Antibody Fv edits against a bacterial DUF3850 domain-containing protein

Target sequence: MMTHNLKTLPVYFNRVWELEKQFEIRKNDRGFQTGDKLRLEEWTEKDGYTQRFIECTVKYVLHGFEGLTDGYVALGIEINSCVS

Starting heavy (HC) and light (LC) chains, each numbered sequentially: VH: DVQLQESGPSLVKPSQTLSLTCSVTGDSVYKGIWSWIRKFPGNRLEYMGYVYINDYTYYNPSLKSRISITRDTSKNQYYLDLNSVTTEDTATYYCANETRGYWGQGTLVTVSA VL: DIVLTQSPATLSVTPGNSVSLSCRASQSVYDNLHWYQQKSHESPRLLIKFATTRMSGIPSRFSGSGSGTDFTLSINSVETEDFGMYFCQQPSTDPRTFGGGTKLEIK

Predicted structure:
């Protein structure tokens, strides 16, 4: 089980927080696996990290799907906790 | 169809605790953001607070330590307690998952001696 | 707290004409801005979420635009059932805040 820290723009961060967005699409540069932990860290180009984060578990990994850019995966996620 | 319904007293005396219940059908209060929002005379809306995943709660600092929001997933209900009320707490109280468009009917609570 | 300033406070319009309602945030909320309608003796009704996404069942004459700090709710060809209060809300930064509202009334 590994923890992956991921920069997340506020628009997507807030949709995950509201439980509206229950997935992440990321370059598979970390070897994401089911059971891994994600730490979504709110971040902007202008202000950097805001210090808000969401911790979630990867429940599903979609790779090799025709609708994804090569090298990218879609991660089904379940939120475990958050800190604002 | 998701339905929310507030219940509790319509009249509370100053210094007492205002206690309201929100009963939810059609969705579970286990996940999501379950809020209390009030509307003062004069159409001013105030977001009071919410309960979230793993019983995380957020309370508006304007209410300081007077507010408590809790839930009971077995009854699919969540609750508002507002301590030490004054006449300035007279308002229509709504339970809501407002960003998903779910609101109760609202209940007018008058704080009067 | 993020202050949402709605203008005008009251907007008088003849049915059939179009209107725009403004909501300005004291700091950027990106697209995290919702619009509600509230008629007398009713609970708020969510019209537009995330600045531009019209909720199911909301007539197409309602539309939202803007991002950052400046947002607009537009109502094309106002109908008699559209009169009432309109509020914006930012749902992203705690405490979540509402604007002071715009009253849409018949001219």
């Amino acid at each position: 089980m590994m923890t992956h820290n991921l920069k997340t723009l506020p628009v997507y961060f807030n949709r995950v927080w509201e439980l509206e967005k229950q997935f992440e699409i990321r370059k598979n540069d970390r070897g994401f696996q089911t059971g891994d932990k994600l730490r979504l860290e709110e971040w902007t180009e202008k202000d950097g990290y805001t210090q808000r984060f969401i911790e979630c578990t990867v429940k599903y990994v979609l790779h090799g799907f025709e609708g994804l850019t090569d090298g990218y995966v879609a991660l089904g996620i379940e939120i475990n906790s958050c800190v604002s | 169809d998701v339905q929310l319904q507030e219940s509790g007293p319509s009249l509370v005396k100053p210094s007492q605790t205002l206690s309201l219940t929100c009963s939810v059908t059609g969705d579970s209060v286990y996940k999501g953001i379950w809020s209390w929002i009030r509307k003062f005379p004069g159409n001013r809306l105030e977001y009071m607070g919410y309960v979230y995943i793993n019983d995380y709660t957020y309370y508006n600092p304007s209410l300081k330590s007077r507010i408590s929001i809790t839930r009971d997933t077995s009854k699919n209900q969540y609750y508002l307690d507002l301590n030490s009320v004054t006449t300035e707490d007279t308002a229509t109280y709504y339970c809501a998952n407002e960003t998903r468009g779910y609101w109760g009917q609202g209940t007018l609570v008058t704080v009067s001696a | 707290d993020i202050v949402l300033t709605q203008s005008p406070a009251t907007l008088s319009v003849t049915p059939g004409n179009s209107v725009s309602l403004s909501c300005r945030a004291s700091q950027s909320v990106y697209d995290n801005l919702h619009w509600y309608q509230q008629k007398s003796h009713e609970s708020p009704r969510l019209l537009i979420k995330f600045a531009t996404t019209r909720m199911s069942g909301i007539p197409s004459r309602f539309s939202g635009s803007g991002s950052g700090t400046d947002f607009t709710l537009s109502i094309n060809s106002v109908e008699t059932e559209d009169f009432g209060m309109y509020f914006c809300q930012q749902p992203s930064t705690d405490p979540r805040t509402f604007g002071g509202g715009t009253k849409l009334e018949i001219k």

Every structure and outcome here is a computed prediction, with no binding measurements behind it.

Round 1. The HC p.Tyr52Leu variant is a drop, predicted to bind the target worse. In CDR-H2, Tyr52 hydrogen-bonds to the backbone of target Trp17 and rests against Trp17 and Cys82 (residues without HC or LC are the target's from here on, apart from the edited ones). Leucine has neither the ring nor the hydroxyl, and the variant cannot be placed reliably.

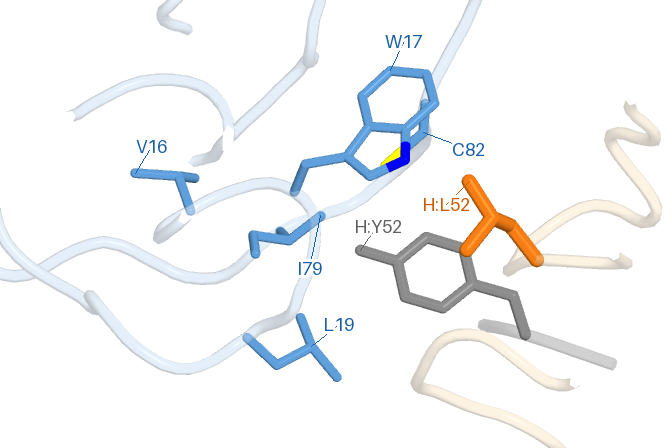
HC p.Tyr52Leu near target Trp17 and Cys82, with the old side chain gray, the new one orange and target residues blue. Dashes in these pictures mark polar contacts in a single prediction; the discussion ignores those that don't recur across predictions.

Round 2. The interface after HC p.Thr99Tyr is plausibly less stable in the prediction. HC Thr99, in CDR-H3, sits against Glu18 and hydrogen-bonds to it. Tyrosine may be too bulky here, though the modelled complex is too uncertain to tell. The parent stays.

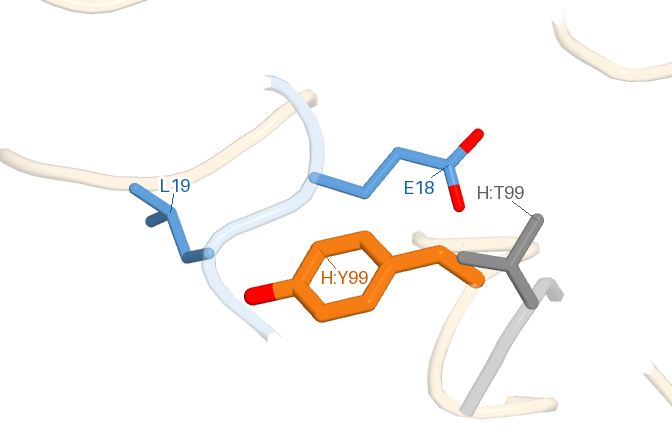
HC p.Thr99Tyr near target Glu18 and Leu19.

Round 3. For LC p.Pro91Leu with p.Ser92Gln, predicted binding is far better, making this the parent. Both sit in CDR-L3. LC Gln92 keeps serine's backbone hydrogen bond to Arg52, while its longer amide side chain adds bonds to Asn14 and Glu42. LC Leu91, like proline, only grazes the target. New hydrogen bonds also link LC Tyr30 to Asp47 and LC Asn32 to Asn14. The richer polar network probably helps, but neither edit is isolated.

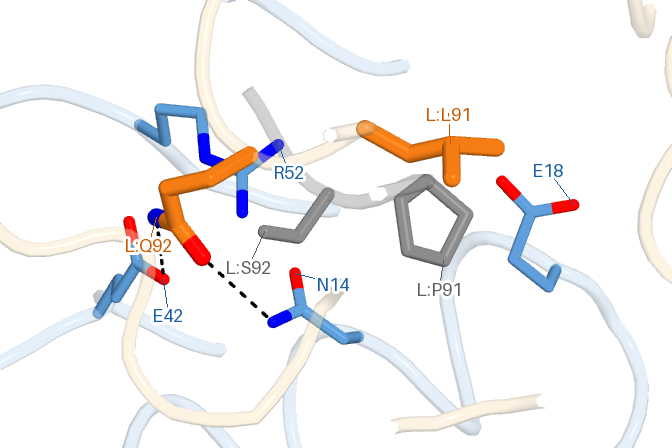
LC p.Pro91Leu and p.Ser92Gln near target Asn14, Glu18, Glu42 and Arg52.

Round 4. The HC p.Tyr56His variant brings no predicted gain or loss, so the parent stays. Histidine keeps this CDR-H2 position against Cys82 but loses tyrosine's hydrogen bond to Ser84, suggesting that bond contributes little.

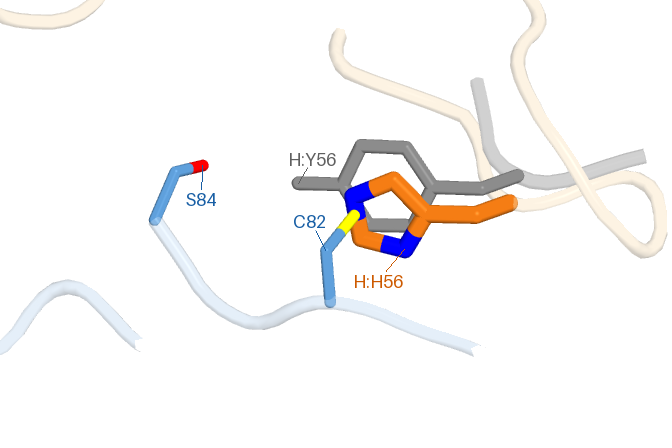
HC p.Tyr56His near target Cys82 and Ser84.

Round 5. The modelled interface after LC p.Asn32Ala is plausibly more stable, and the edit carries forward. In CDR-L1, asparagine hydrogen-bonds to Asn14, whereas alanine only brushes it. The bond from LC Tyr30 to Asp47 goes too, so the contacts don't explain the gain.

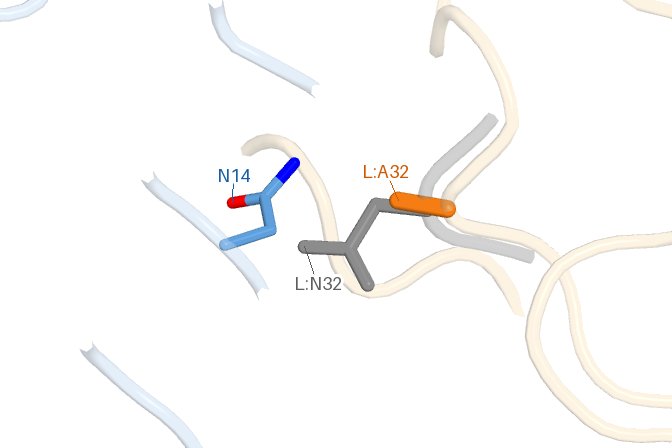
LC p.Asn32Ala near target Asn14.

Round 6. For LC p.Phe50Leu, predicted binding is far worse, and the parent stays. The CDR-L2 ring spans Arg15, Glu18 and Glu20, while leucine reaches only Arg15. HC Ile33 also loses Glu18 and HC Thr99 loses Glu20, although LC Tyr30 regains Asp47. A broad, flat ring likely covers the carbon portions of these charged side chains better.

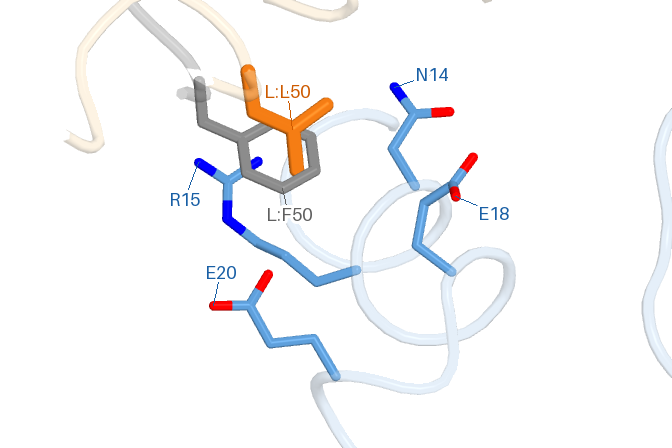
LC p.Phe50Leu near target Arg15, Glu18 and Glu20.

Round 7. HC p.Ile33Leu with LC p.Asp94Thr makes no clear predicted difference, and neither is kept. In CDR-H1, isoleucine's contact with Glu18 gives way to light touches on Trp17 and Glu18. In CDR-L3, threonine loses aspartate's marginal contact with Ser84. LC Leu91 settles against Glu18, perhaps compensating.

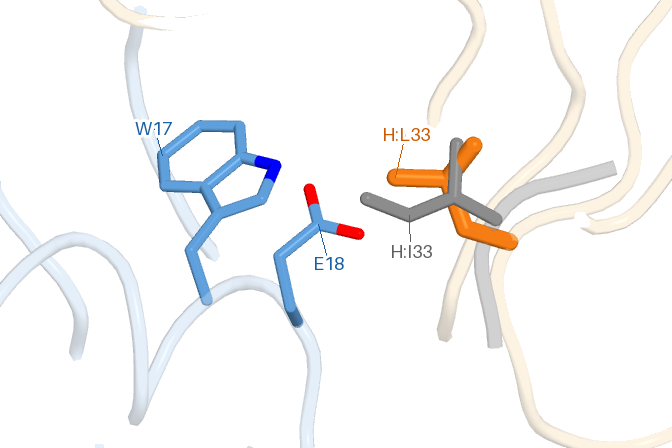
HC p.Ile33Leu near target Trp17 and Glu18.

Round 8. The modelled interface after HC p.Asn54His with LC p.Leu91His is plausibly as stable as before, so the parent stays. HC His54, in CDR-H2, trades a hydrogen bond to the Asn80 backbone for simple contact with that residue. LC His91 bonds to Glu18, which leucine only skims. Other contacts shift both ways, with LC Phe50 gaining Asn14 but losing Glu18, and the changes may cancel.

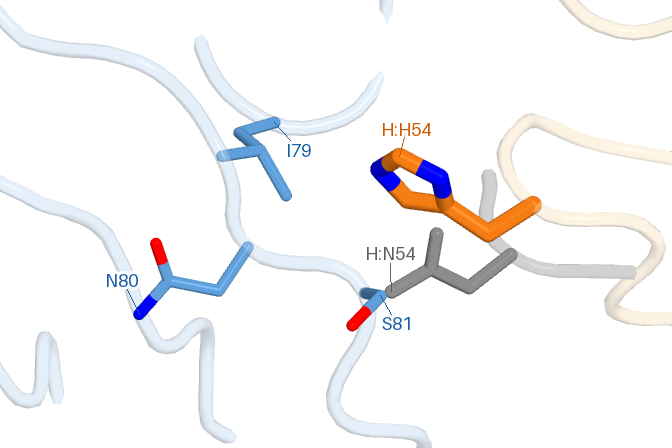
HC p.Asn54His near target Ile79, Asn80 and Ser81.

Round 9. For HC p.Thr99Phe, predicted binding is worse, and the edit is discarded. The ring lies against Trp17 and Glu18 but gives up threonine's hydrogen bond to Glu18 and contact with Glu20. The salt bridge from LC Arg96 to Glu18 also disappears. Extra contacts with Trp17 apparently cannot replace those polar partners. Since tyrosine also fares worse despite its hydroxyl, size probably matters too.

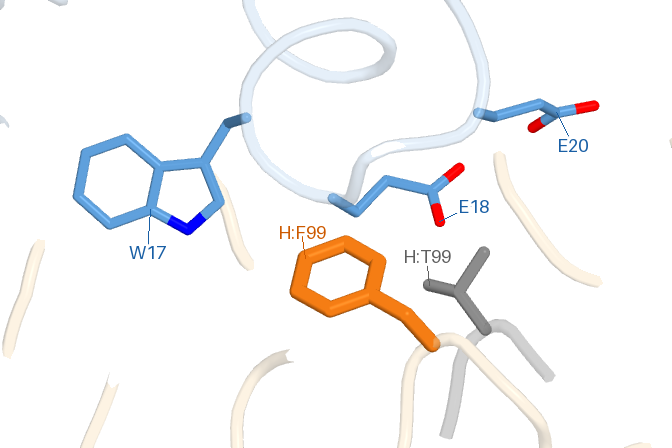
HC p.Thr99Phe near target Trp17, Glu18 and Glu20.

Round 10. HC p.Tyr52Gly with LC p.Gln92Asn is a drop, predicted to bind far worse. Glycine gives up tyrosine's hold on Trp17 and Cys82. Asparagine, one carbon shorter than glutamine, keeps the bonds to Asn14 and Arg52 but misses Glu42. Neighboring contacts with Glu18, Thr44 and Asn80 also go. Either edit could be costly, though round 1 independently supports the tyrosine.

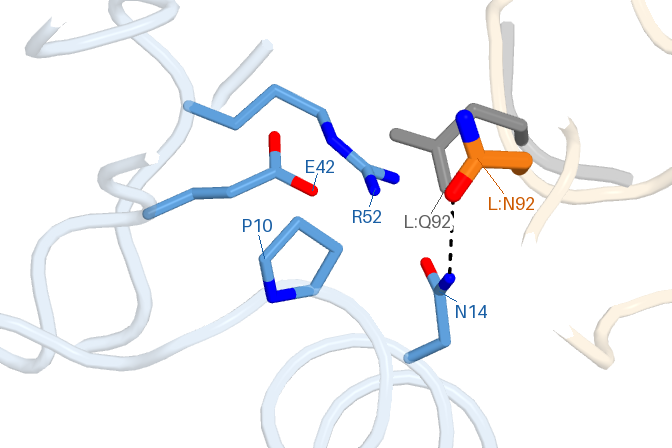
LC p.Gln92Asn near target Asn14, Glu42 and Arg52.

Round 11. The interface after HC p.Ile33Asp is predicted to be far less stable, and the parent stays. Isoleucine lies against Glu18, so aspartate would put two negative charges together. Repulsion is a reasonable guess, but the model gives no dependable arrangement to check.

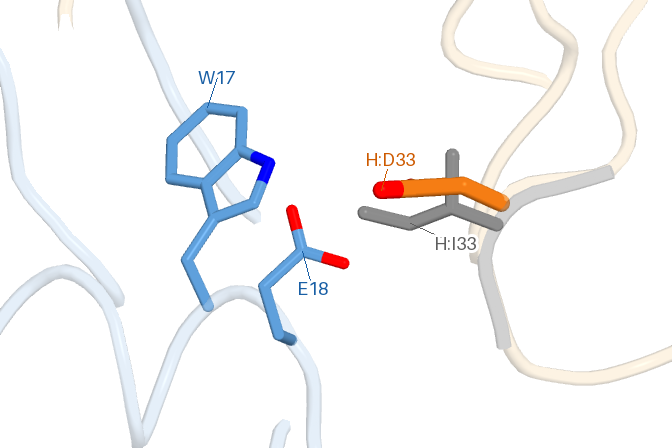
HC p.Ile33Asp near target Trp17 and Glu18.

Round 12. For HC p.Ile33Pro with p.Glu98Thr, predicted binding is better, and the pair enters the parent. Proline keeps the contact with Glu18, while neither residue at HC position 98, in CDR-H3, steadily touches the target. HC Lys31 gains Leu19, LC Phe50 gains Asn14 and LC Leu91 gains Glu18, although HC Asn54 loses its bond to Asn80. Proline may stiffen its loop, and removing a negative charge may suit the target's nearby glutamates, but the effects cannot be separated.

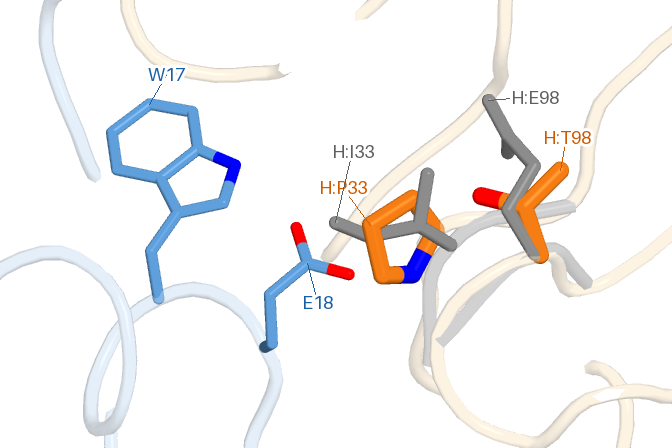
HC p.Ile33Pro and p.Glu98Thr with target Trp17 and Glu18.

Round 13. The HC p.Tyr50Lys variant is a drop, with far worse predicted binding. Both residues at this CDR-H2 position only graze Trp17. Yet HC Tyr52 stops resting against Trp17, HC Pro33 loses Glu18, and contact with Leu19 shifts from HC Lys31 to HC Tyr52 and Ile53. The ring probably braces its neighbors in a way that flexible, charged lysine cannot.

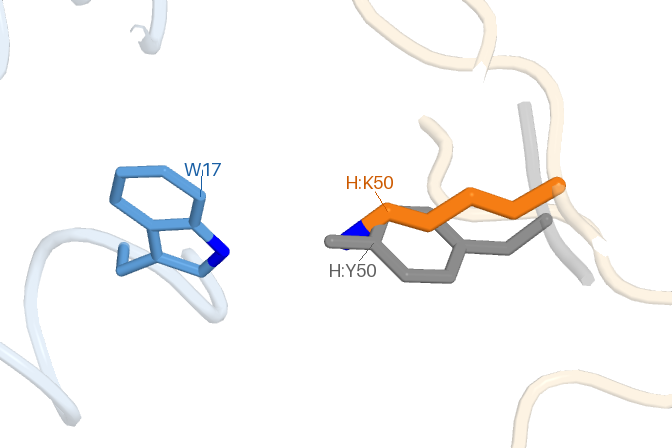
HC p.Tyr50Lys near target Trp17.

Round 14. The modelled interface after HC p.Pro33Ile with LC p.Gln92Arg is plausibly less stable, so the parent stays. Isoleucine still contacts Glu18. Arginine forms a salt bridge with Glu42, but loses glutamine's bonds to Asn14 and Arg52 and brings positive charge close to Arg52. HC Arg100 gains a salt bridge to Glu20, while two contacts gained in round 12, with Leu19 and Asn14, vanish. Repulsion may contribute, as may undoing the proline.

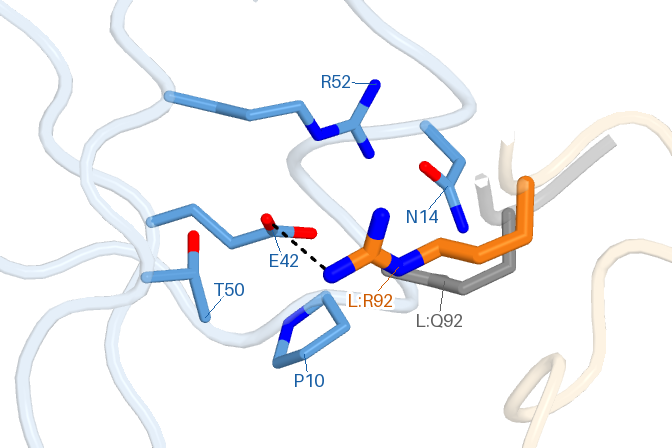
LC p.Gln92Arg near target Asn14, Glu42 and Arg52.

Round 15. For LC p.Phe50Val, predicted binding is worse, and the edit is left out. Phenylalanine now covers Asn14, Arg15, Glu18 and Glu20, whereas valine just reaches Arg15. HC Thr99 also loses its bond to Glu18, and a few new HC contacts evidently fail to compensate. As with leucine, a smaller aliphatic side chain seems unable to replace the ring.

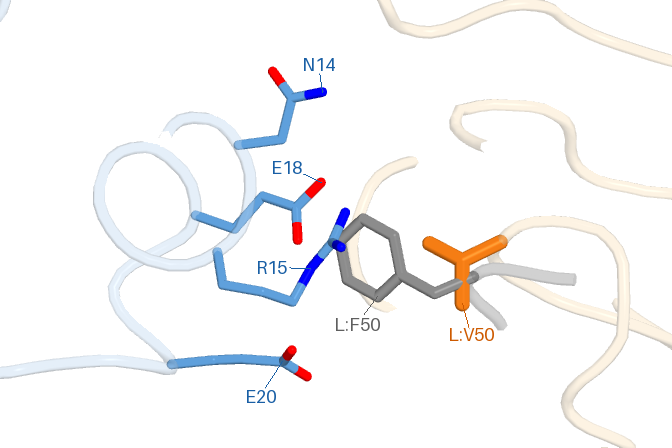
LC p.Phe50Val near target Asn14, Arg15, Glu18 and Glu20.

The best design comes from round 12 and carries HC p.Ile33Pro and p.Glu98Thr with LC p.Asn32Ala, p.Pro91Leu and p.Ser92Gln. It has a confidently modelled interface and is predicted to bind far better than the start.

Final sequences: VH: DVQLQESGPSLVKPSQTLSLTCSVTGDSVYKGPWSWIRKFPGNRLEYMGYVYINDYTYYNPSLKSRISITRDTSKNQYYLDLNSVTTEDTATYYCANTTRGYWGQGTLVTVSA VL: DIVLTQSPATLSVTPGNSVSLSCRASQSVYDALHWYQQKSHESPRLLIKFATTRMSGIPSRFSGSGSGTDFTLSINSVETEDFGMYFCQQLQTDPRTFGGGTKLEIK

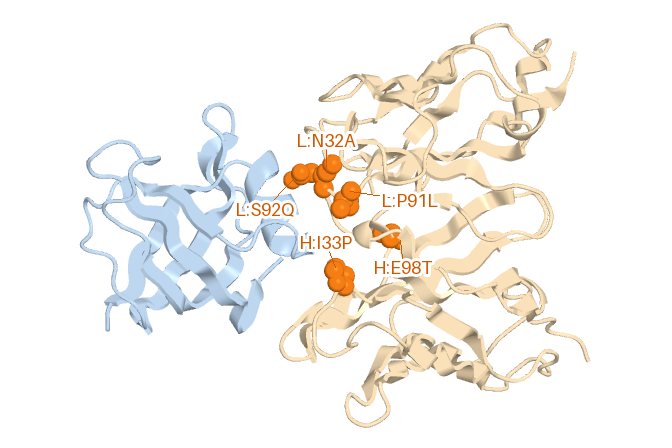
The final complex, with the target pale blue, the binder pale orange and side chains that differ from the start as orange spheres.

The predictions favor a binder built around the target's stretch from Asn14 to Glu20. They favor aromatic rings at LC Phe50 to span that stretch, at HC Tyr52 to hold Trp17 and Cys82, and at HC Tyr50, probably as support. Around Glu18, they favor small, polar HC Thr99, the salt bridge from LC Arg96 and a nonpolar residue at HC 33, best as proline paired with HC Thr98. Neutral LC Gln92, alongside LC Leu91, suits the mixed polar patch of Asn14, Glu42 and Arg52, and small alanine is preferred to asparagine at LC 32. Salt bridges from LC Asp31 to Arg15 and LC Lys49 to Glu20 are present at both start and finish, but are not tested directly.

The predictions argue against replacing those three rings with non-aromatic residues, putting bulky rings at HC 99 or placing an acid at HC 33. Less certainly, they also disfavor a shorter amide or a positive charge at LC 92.